# Sequence Changes in a Nanobody Against an Acyl Carrier Protein

The target is an acyl carrier protein from Bacteroidota.

Target sequence, numbered from 1: MSEIAEKVKAIIIDKLGVEASEVTPEASFTNDLGADSLDTVELIMEFEKEFNVSIPDDQAENIGTVGQAISYLEEHAK

Starting nanobody, the first working design, also numbered sequentially from 1: QVQLVESGGGLVQTGDSLRLSCAASGRLDSIDLMGWFRQAPGKERELVAAIYMSDGGPYYADFAKGRFTISRDNAKNMLYLRMSSLKPEDTAVYYCAAVELDPLPYSTRIRFYWGQGTQVTVSS

Predicted complex (target, then binder):
């Protein structure tokens, strides 16, 4: 598992209060991990902060699962 | 599709009060959350206050508690932020935001809408 993937999972566990075993690539933030709308905004902002990346609104809407977040960040993070 | 337009920013002095307004238009029936965020120069965007469209009470960042009040007028589709006891560290661009959750079952799609921002400058 990549360093980016490890950091993403750590952020999700911290913000959503879920167990590591629940944080699979196919897990949906809202449907599987219990994120509400405030959680989703805070997750996107935390990803931007941790990885020093900008996530435009039209890209953020395509980040509904853990795997999609990891893929975006692996492509765009420095 | 949602449009958000902020207003009410300006130059004020330490200790002043200011009320920000956000006019929302478009398809608002799937919006679950509205809120105010801010970004100071050289700093990251941060939550100020948010309010759920459901029955949840407002949420405030620690720096806003006791000084800022978020409210909404559903008949007018307006969101407000009343800011009092303003300090120079409150200087920032303030953004209105809305979060739409797709109503379809098992959808993972989440949409964010942001206004263009309104500048608040608090002089010492």
């Amino acid at each position: 598992m990549s360093e980016i993937a490890e950091k993403v999972k750590a952020i999700i566990i911290d913000k959503l209060g879920v167990e590591a075993s629940e944080v699979t690539p196919e897990a949906s933030f809202t449907n599987d991990l219990g994120a509400d709308s405030l959680d989703t905004v805070e997750l996107i902002m935390e990803f931007e902060k941790e990885f020093n990346v900008s996530i435009p609104d039209d890209q953020a809407e395509n980040i509904g699962t853990v795997g999609q977040a990891i893929s975006y960040l692996e492509e765009h993070a420095k | 599709q949602v449009q958000l337009v902020e207003s009410g920013g300006g130059l004020v002095q330490t200790g002043d009060s200011l009320r920000l307004s956000c006019a929302a238009s478009g398809r608002l029936d799937s919006i679950d959350l509205m809120g105010w965020f801010r970004q100071a120069p050289g700093k990251e965007r941060e939550l100020v206050a948010a309010i759920y469209m459901s029955d949840g009470g407002p949420y405030y960042a620690d720096f806003a508690k006791g000084r800022f009040t978020i409210s909404r007028d559903n008949a007018k589709n307006m969101l407000y932020l009343r800011m009092s006891s303003l300090k120079p560290e409150d200087t920032a661009v303030y953004y209105c935001a809305a979060v739409e959750l797709d109503p379809l079952p098992y959808s993972t799609r989440i949409r964010f809408y942001w206004g263009q921002g309104t500048q608040v400058t608090v002089s010492s």

Nothing here has been tested at the bench; structures and outcomes alike are computed, not measured.

1. The first round makes a double replacement, L33F/A50Y. Leu33, in CDR1, packs against the target's Ser37 and Leu38, while Ala50, in CDR2, only grazes Leu38. The variant greatly underperforms the working design in silico, so the starting sequence stays. The model finds no placement it trusts for either new side chain. Both are much larger than the ones they replace, so crowding is a plausible cause, though the pair cannot show which residue matters more.

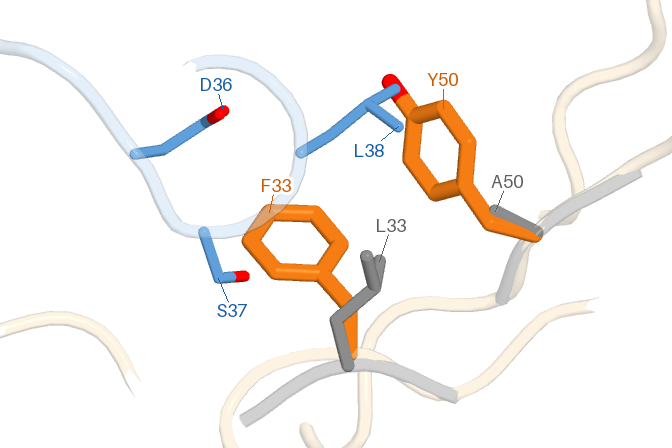
L33F/A50Y laid onto the earlier design's pose, near target residues Asp36, Ser37 and Leu38; the old side chains are gray, the new ones orange and the target's residues blue. The close-ups each come from a single predicted structure, whose polar contacts are dashed; the discussion ignores those that don't recur across predictions.

2. Position 33 is now replaced alone, by a smaller and more polar residue: L33T. The leucine being removed lies against the target's Ser37 and Leu38. The variant underperforms in silico, and the working design is unchanged. Thr33 has no reliably predicted position at the interface. Threonine offers less greasy surface than leucine, which probably suits a neighbor like Leu38 less well.

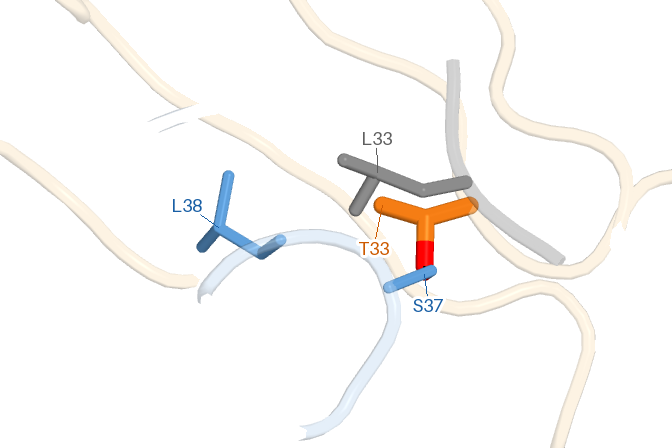
Close-up of L33T beside target residues Ser37 and Leu38.

3. The third round tests A50L on its own. Ala50 sits in CDR2 and makes only slight contact with the target's Leu38, so a longer greasy side chain might be expected to reach further. In silico, A50L underperforms, and Ala50 is kept. The predicted pose is too uncertain to assign contacts to Leu50. Since leucine is as greasy as this neighborhood could ask for, its size is the likelier problem.

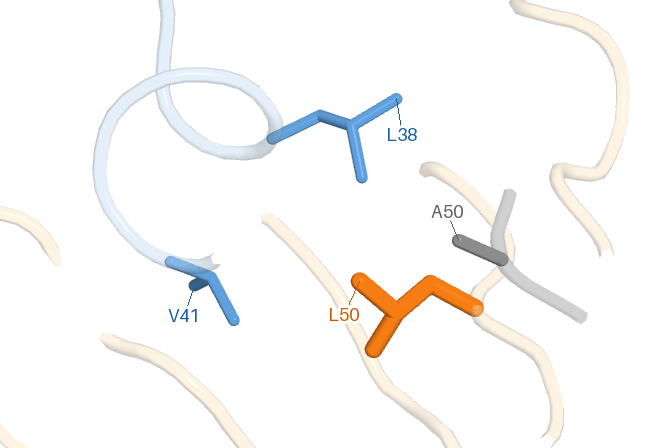
Close-up of A50L beside target residues Leu38 and Val41.

4. Here the replacement is Y52H, also in CDR2. Tyr52 hydrogen-bonds to the target's Asp36 and packs against both Asp36 and Leu38, so it serves a charged residue and a greasy one at once. The histidine variant underperforms the working design in silico and is set aside. No dependable pose emerges for His52. Histidine has a smaller, more polar ring than tyrosine, and may therefore cover Leu38 less well.

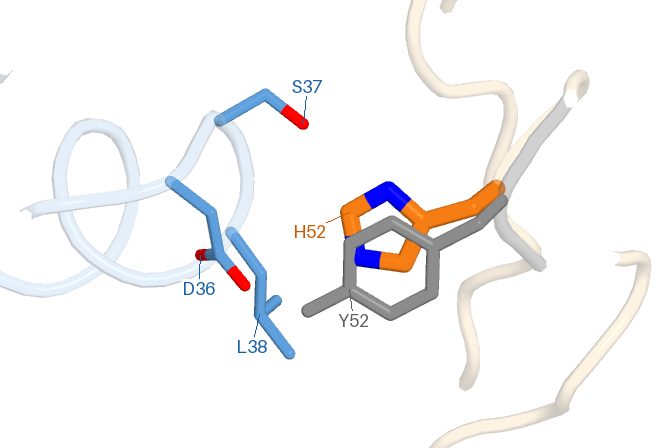
Close-up of Y52H beside target residues Asp36, Ser37 and Leu38.

5. This round combines D32K in CDR1 with Y106F in CDR3. Asp32 hydrogen-bonds to the target's Ser37 and packs on it; Tyr106 hydrogen-bonds to the target's Asn31 through its backbone, not its ring. Together the two replacements greatly underperform in silico, and neither is carried forward. Neither new residue is placed with confidence. D32K reverses a charge, a more drastic change than the loss of a hydroxyl in Y106F, but the pair leaves the blame unassigned.

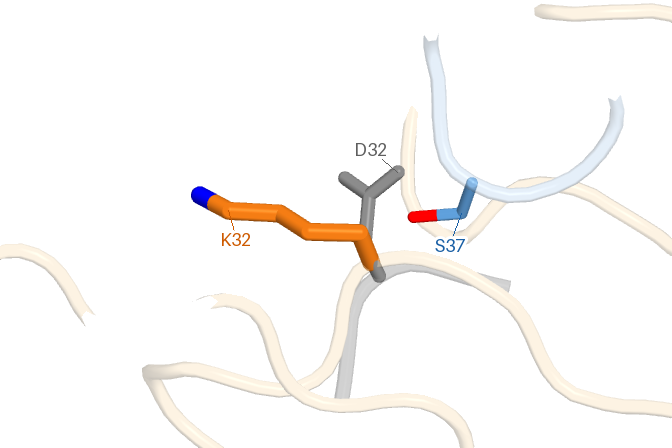
Close-up of D32K beside target residue Ser37.

6. Two CDR3 positions change in D102E/Y106G. Asp102 has no steady contact with the target, and glutamate keeps its charge while adding length. Tyr106 still offers its backbone hydrogen bond to the target's Asn31, and glycine removes its whole side chain. The double variant outperforms the working design in silico and replaces it. Glu102 still touches nothing steadily, and Gly106 merely brushes Asn31. Elsewhere, Arg45 loses its salt bridge with the target's Glu48, Ser107 its backbone hydrogen bond to Asn31, and Thr108 its packing on Gly64. The contacts therefore do not explain the gain, and the two replacements share the credit.

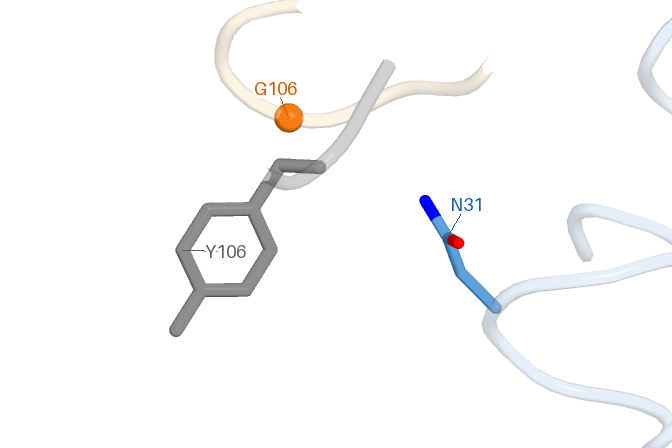
Close-up of Y106G beside target residue Asn31.

7. The next pair is D29F/T108S. Asp29, in CDR1, has no steady contact with the target; Thr108, in CDR3, hydrogen-bonds to the target's Asn31. This variant outperforms in silico and becomes the working design. Phe29 remains clear of the target, while Ser108 now hydrogen-bonds to Thr30 and packs on it. Leu101 gains packing on the target's Thr30 and Asp36, and Ile110 on Ile44, although Asp32 loses its contacts with Ser37 and Leu47 its packing on Leu38. The smaller serine may let CDR3 sit closer, but D29F could contribute as well.

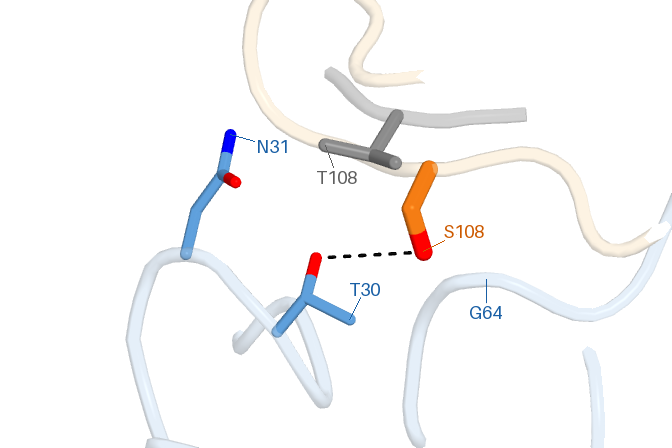
Close-up of T108S beside target residues Thr30, Asn31 and Gly64.

8. F112D puts an acid in place of an aromatic ring in CDR3. Phe112 packs against the target's Val41, Ile44 and Asp57. The replacement greatly underperforms in silico, leaving the working design as it was. Asp112 has no trustworthy predicted pose. A negative charge is a poor match for Val41 and Ile44, and it would also sit near the like charge of Asp57, which probably accounts for the result.

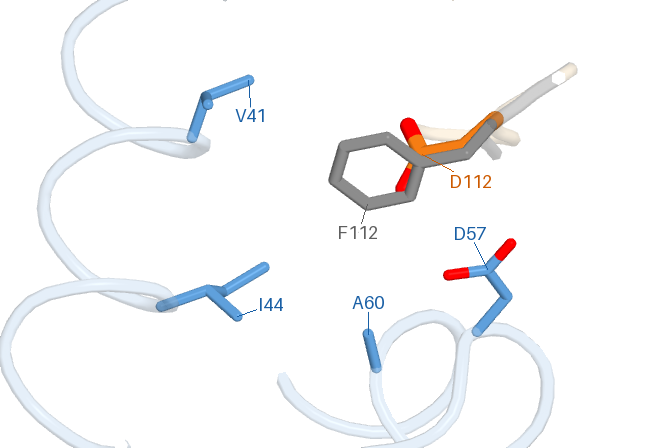
F112D laid onto the earlier design's pose, near target residues Val41, Ile44, Asp57 and Ala60.

9. S108K/R111Y alters two more CDR3 positions. Ser108 hydrogen-bonds to the target's Thr30 and packs on it, and Arg111 packs on the target's Glu61. The pair greatly underperforms the working design in silico and is dropped. Lys108 has only glancing contact with Thr30 and Asn31, whereas Tyr111 still packs on Glu61. Asp32 regains its contacts with Ser37, and Leu47 its packing on Leu38, but Leu101 loses Thr30, Asp36 and Ser37 altogether. The bulk of lysine may push the loop away, though R111Y changes alongside it.

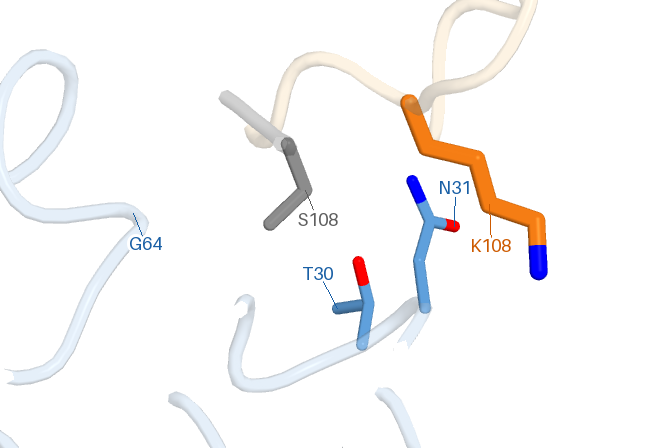
Close-up of S108K beside target residues Thr30, Asn31 and Gly64.

10. Position 112 returns with F112T, a small side chain without a charge. The phenylalanine it replaces packs on the target's Val41, Ile44 and Asp57. In silico this variant underperforms, and Phe112 stays. Thr112 keeps only the packing on Val41. Nearby, Tyr52 loses Leu38, Leu101 loses Asp36 and Ile110 loses Ile44, while Asp32, Leu47 and Val99 pick up contacts with Ser37 or Leu38. Threonine is probably too small to fill the space the ring occupies.

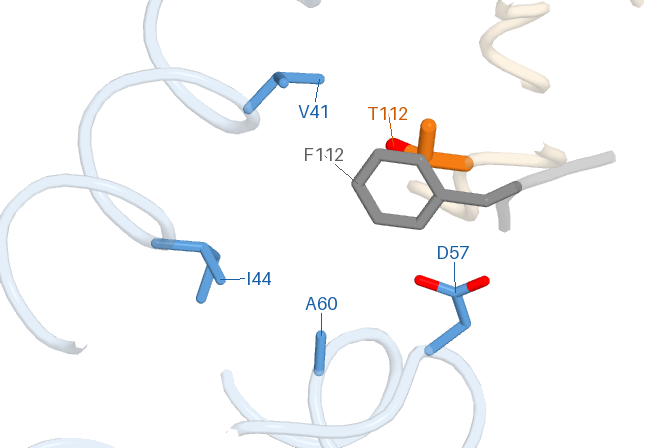
Close-up of F112T beside target residues Val41, Ile44, Asp57 and Ala60.

11. Two threonines enter CDR3 together in S107T/R111T. Ser107 makes a backbone hydrogen bond to the target's Asn31, and Arg111 packs on Glu61. The variant performs about on a par with the working design in silico, so it is not adopted. The backbone of Thr107 hydrogen-bonds to both Ser28 and Asn31, while Thr111 hardly reaches Glu61. Either the arginine's contact counts for little in the prediction or the two changes offset each other.

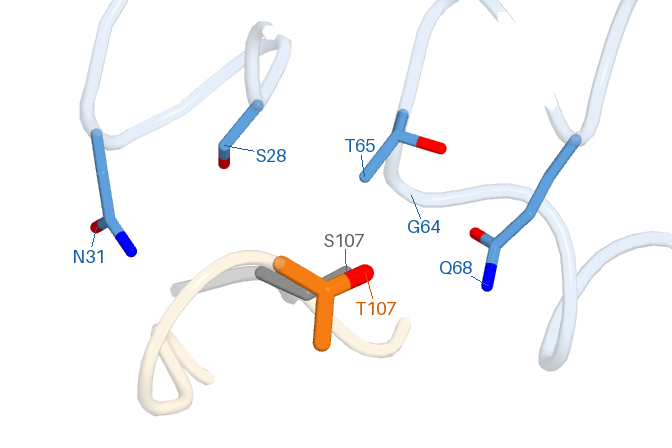
Close-up of S107T beside target residues Ser28, Asn31, Gly64, Thr65 and Gln68.

12. L33Q/I110V joins a polar replacement in CDR1 to a slight trimming in CDR3. Leu33 packs on the target's Ser37 and Leu38; Ile110 packs on Thr40, Ile44 and Ala60. The pair greatly underperforms in silico, and the working design stands. Gln33 gains hydrogen bonds to Asp36 and Ser37 but gives up Leu38, and Val110 keeps only Thr40. Tyr52 and Tyr59 also lose their packing on Leu38. The new hydrogen bonds apparently do not repay the lost greasy contact, although the two replacements are not separated.

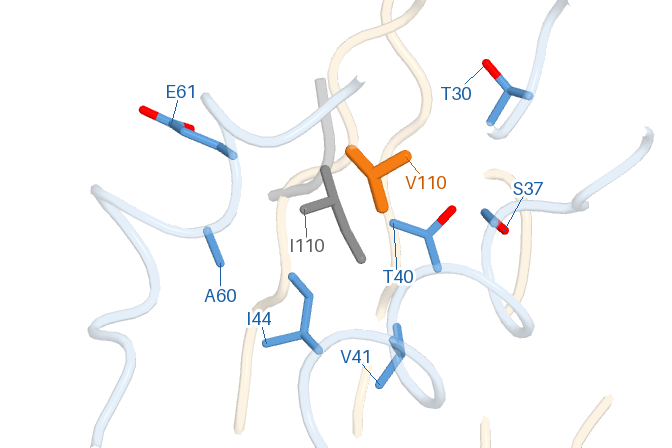
Close-up of I110V beside target residues Thr30, Ser37, Thr40, Val41, Ile44, Ala60 and Glu61.

13. R109T/F112A shortens two CDR3 side chains. Arg109 packs on the target's Glu61, and Phe112 on Val41, Ile44 and Asp57. The result greatly underperforms the working design in silico, and both original residues remain. Neither Thr109 nor Ala112 settles into a convincing pose. The variant gives up a positive charge beside an acid as well as an aromatic ring on a greasy patch; either loss could matter.

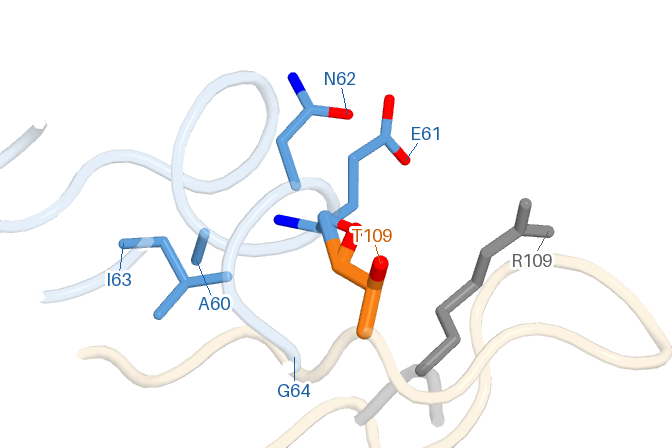
Close-up of R109T beside target residues Ala60, Glu61, Asn62, Ile63 and Gly64.

14. G57A adds a single methyl group in CDR2, at a position with no steady contact with the target. The variant outperforms in silico and is taken forward as the working design. Ala57 does not touch the target either, and the one listed change elsewhere is a loss, that of Ser108's hydrogen bond to Thr30. The contacts give no explanation for the improvement.

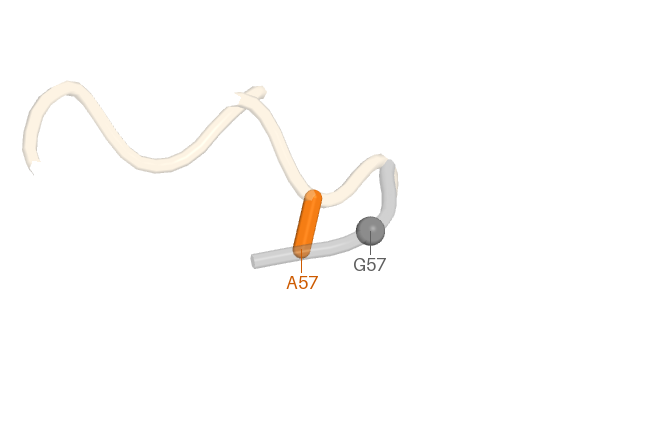
Close-up of G57A, with no target residue close enough to be drawn.

15. Y59K/R109K places lysines in CDR2 and CDR3. Tyr59 packs on the target's Leu38 and hydrogen-bonds to Glu42, and Arg109 packs on Glu61. Together they greatly underperform the working design in silico and are rejected. Lys59 keeps Leu38 but not the hydrogen bond to Glu42; Lys109 still packs on Glu61. Farther off, Leu101 loses Asp36 and Leu104 its backbone hydrogen bond to Asn31. Because R109K preserves the charge, the lost tyrosine ring is the likelier cause, but the pair does not prove it.

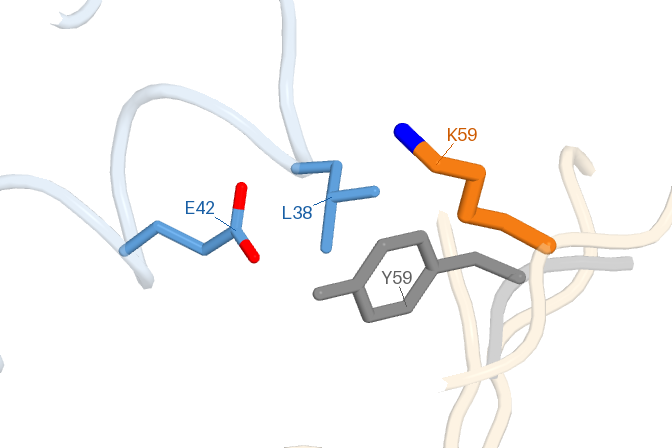
Close-up of Y59K beside target residues Leu38 and Glu42.

16. In L101R/I110L, a charged residue replaces one greasy CDR3 side chain and a differently shaped greasy residue replaces another. Leu101 packs on the target's Thr30, Asp36 and Ser37, and Ile110 on Thr40, Val41, Ile44 and Ala60. The double variant greatly underperforms in silico, so both positions revert. No firm pose is predicted for either new residue. Arginine is longer and far more polar than leucine, making it the more disruptive change on paper, but its share remains unknown.

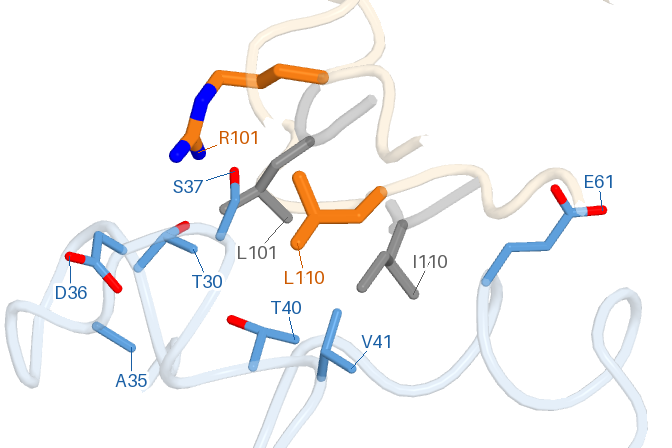
Close-up of L101R/I110L beside target residues Thr30, Ala35, Asp36, Ser37, Thr40, Val41 and Glu61.

17. L33F is now tried alone. Leu33 packs on the target's Ser37 and Leu38. The variant greatly underperforms in silico, and leucine is retained. Phe33 keeps both of those contacts and adds Val41, yet Leu47 loses Met45, Leu101 loses Asp36 and Leu104 loses its backbone hydrogen bond to Asn31. The larger ring may gain its own contact by disturbing its neighbors.

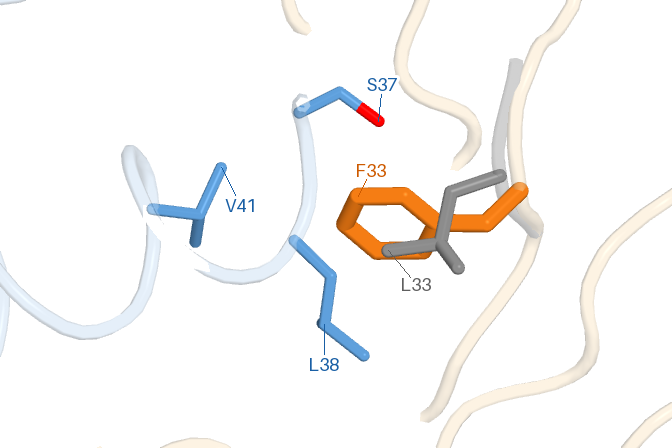
Close-up of L33F beside target residues Ser37, Leu38 and Val41.

The overall best is therefore the working design from round 14, which carries D29F, G57A, D102E, Y106G and T108S and greatly outperforms the starting nanobody in silico.

Best design: QVQLVESGGGLVQTGDSLRLSCAASGRLFSIDLMGWFRQAPGKERELVAAIYMSDGAPYYADFAKGRFTISRDNAKNMLYLRMSSLKPEDTAVYYCAAVELEPLPGSSRIRFYWGQGTQVTVSS

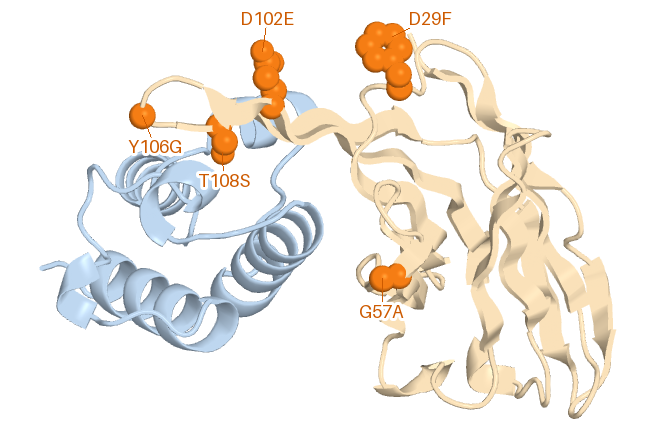
The whole complex, with the target pale blue, the binder pale orange and the side chains that differ from the start shown as orange spheres.

What this target wants from a binder, as far as the predictions go, is a greasy center with polar contacts around it. They favor an aromatic ring at position 112, against the target's Val41 and Ile44: aspartate and threonine each underperform there alone, and alanine does so in a pair. They favor leucine at 33, where phenylalanine and threonine each fail to help alone and glutamine does no better in a pair. Near the target's Leu38 and Asp36, they favor tyrosine at 52 and a small alanine at 50.

Other positions carry more doubt. Leu101, Ile110 and Tyr59 all pack on the target in the best design, and every variant that changes them underperforms, but always with a second replacement. Arg109 lies beside the target's Glu61, where a positive charge makes sense, yet it too was never tested alone. Arg111 faces the same acid and seems more tolerant, since threonine there, paired with S107T, costs nothing overall. Serine at 108 looks suitable and lysine doubtful, again only from pairs.

The predictions thus advise against putting charge or lost bulk at 112, enlarging 33 or 50, or trading greasy contact at 33 for hydrogen bonds. They also suggest looking beyond direct contacts: G57A helps without touching the target, and the gains that include D29F and D102E come with no steady contact from either residue.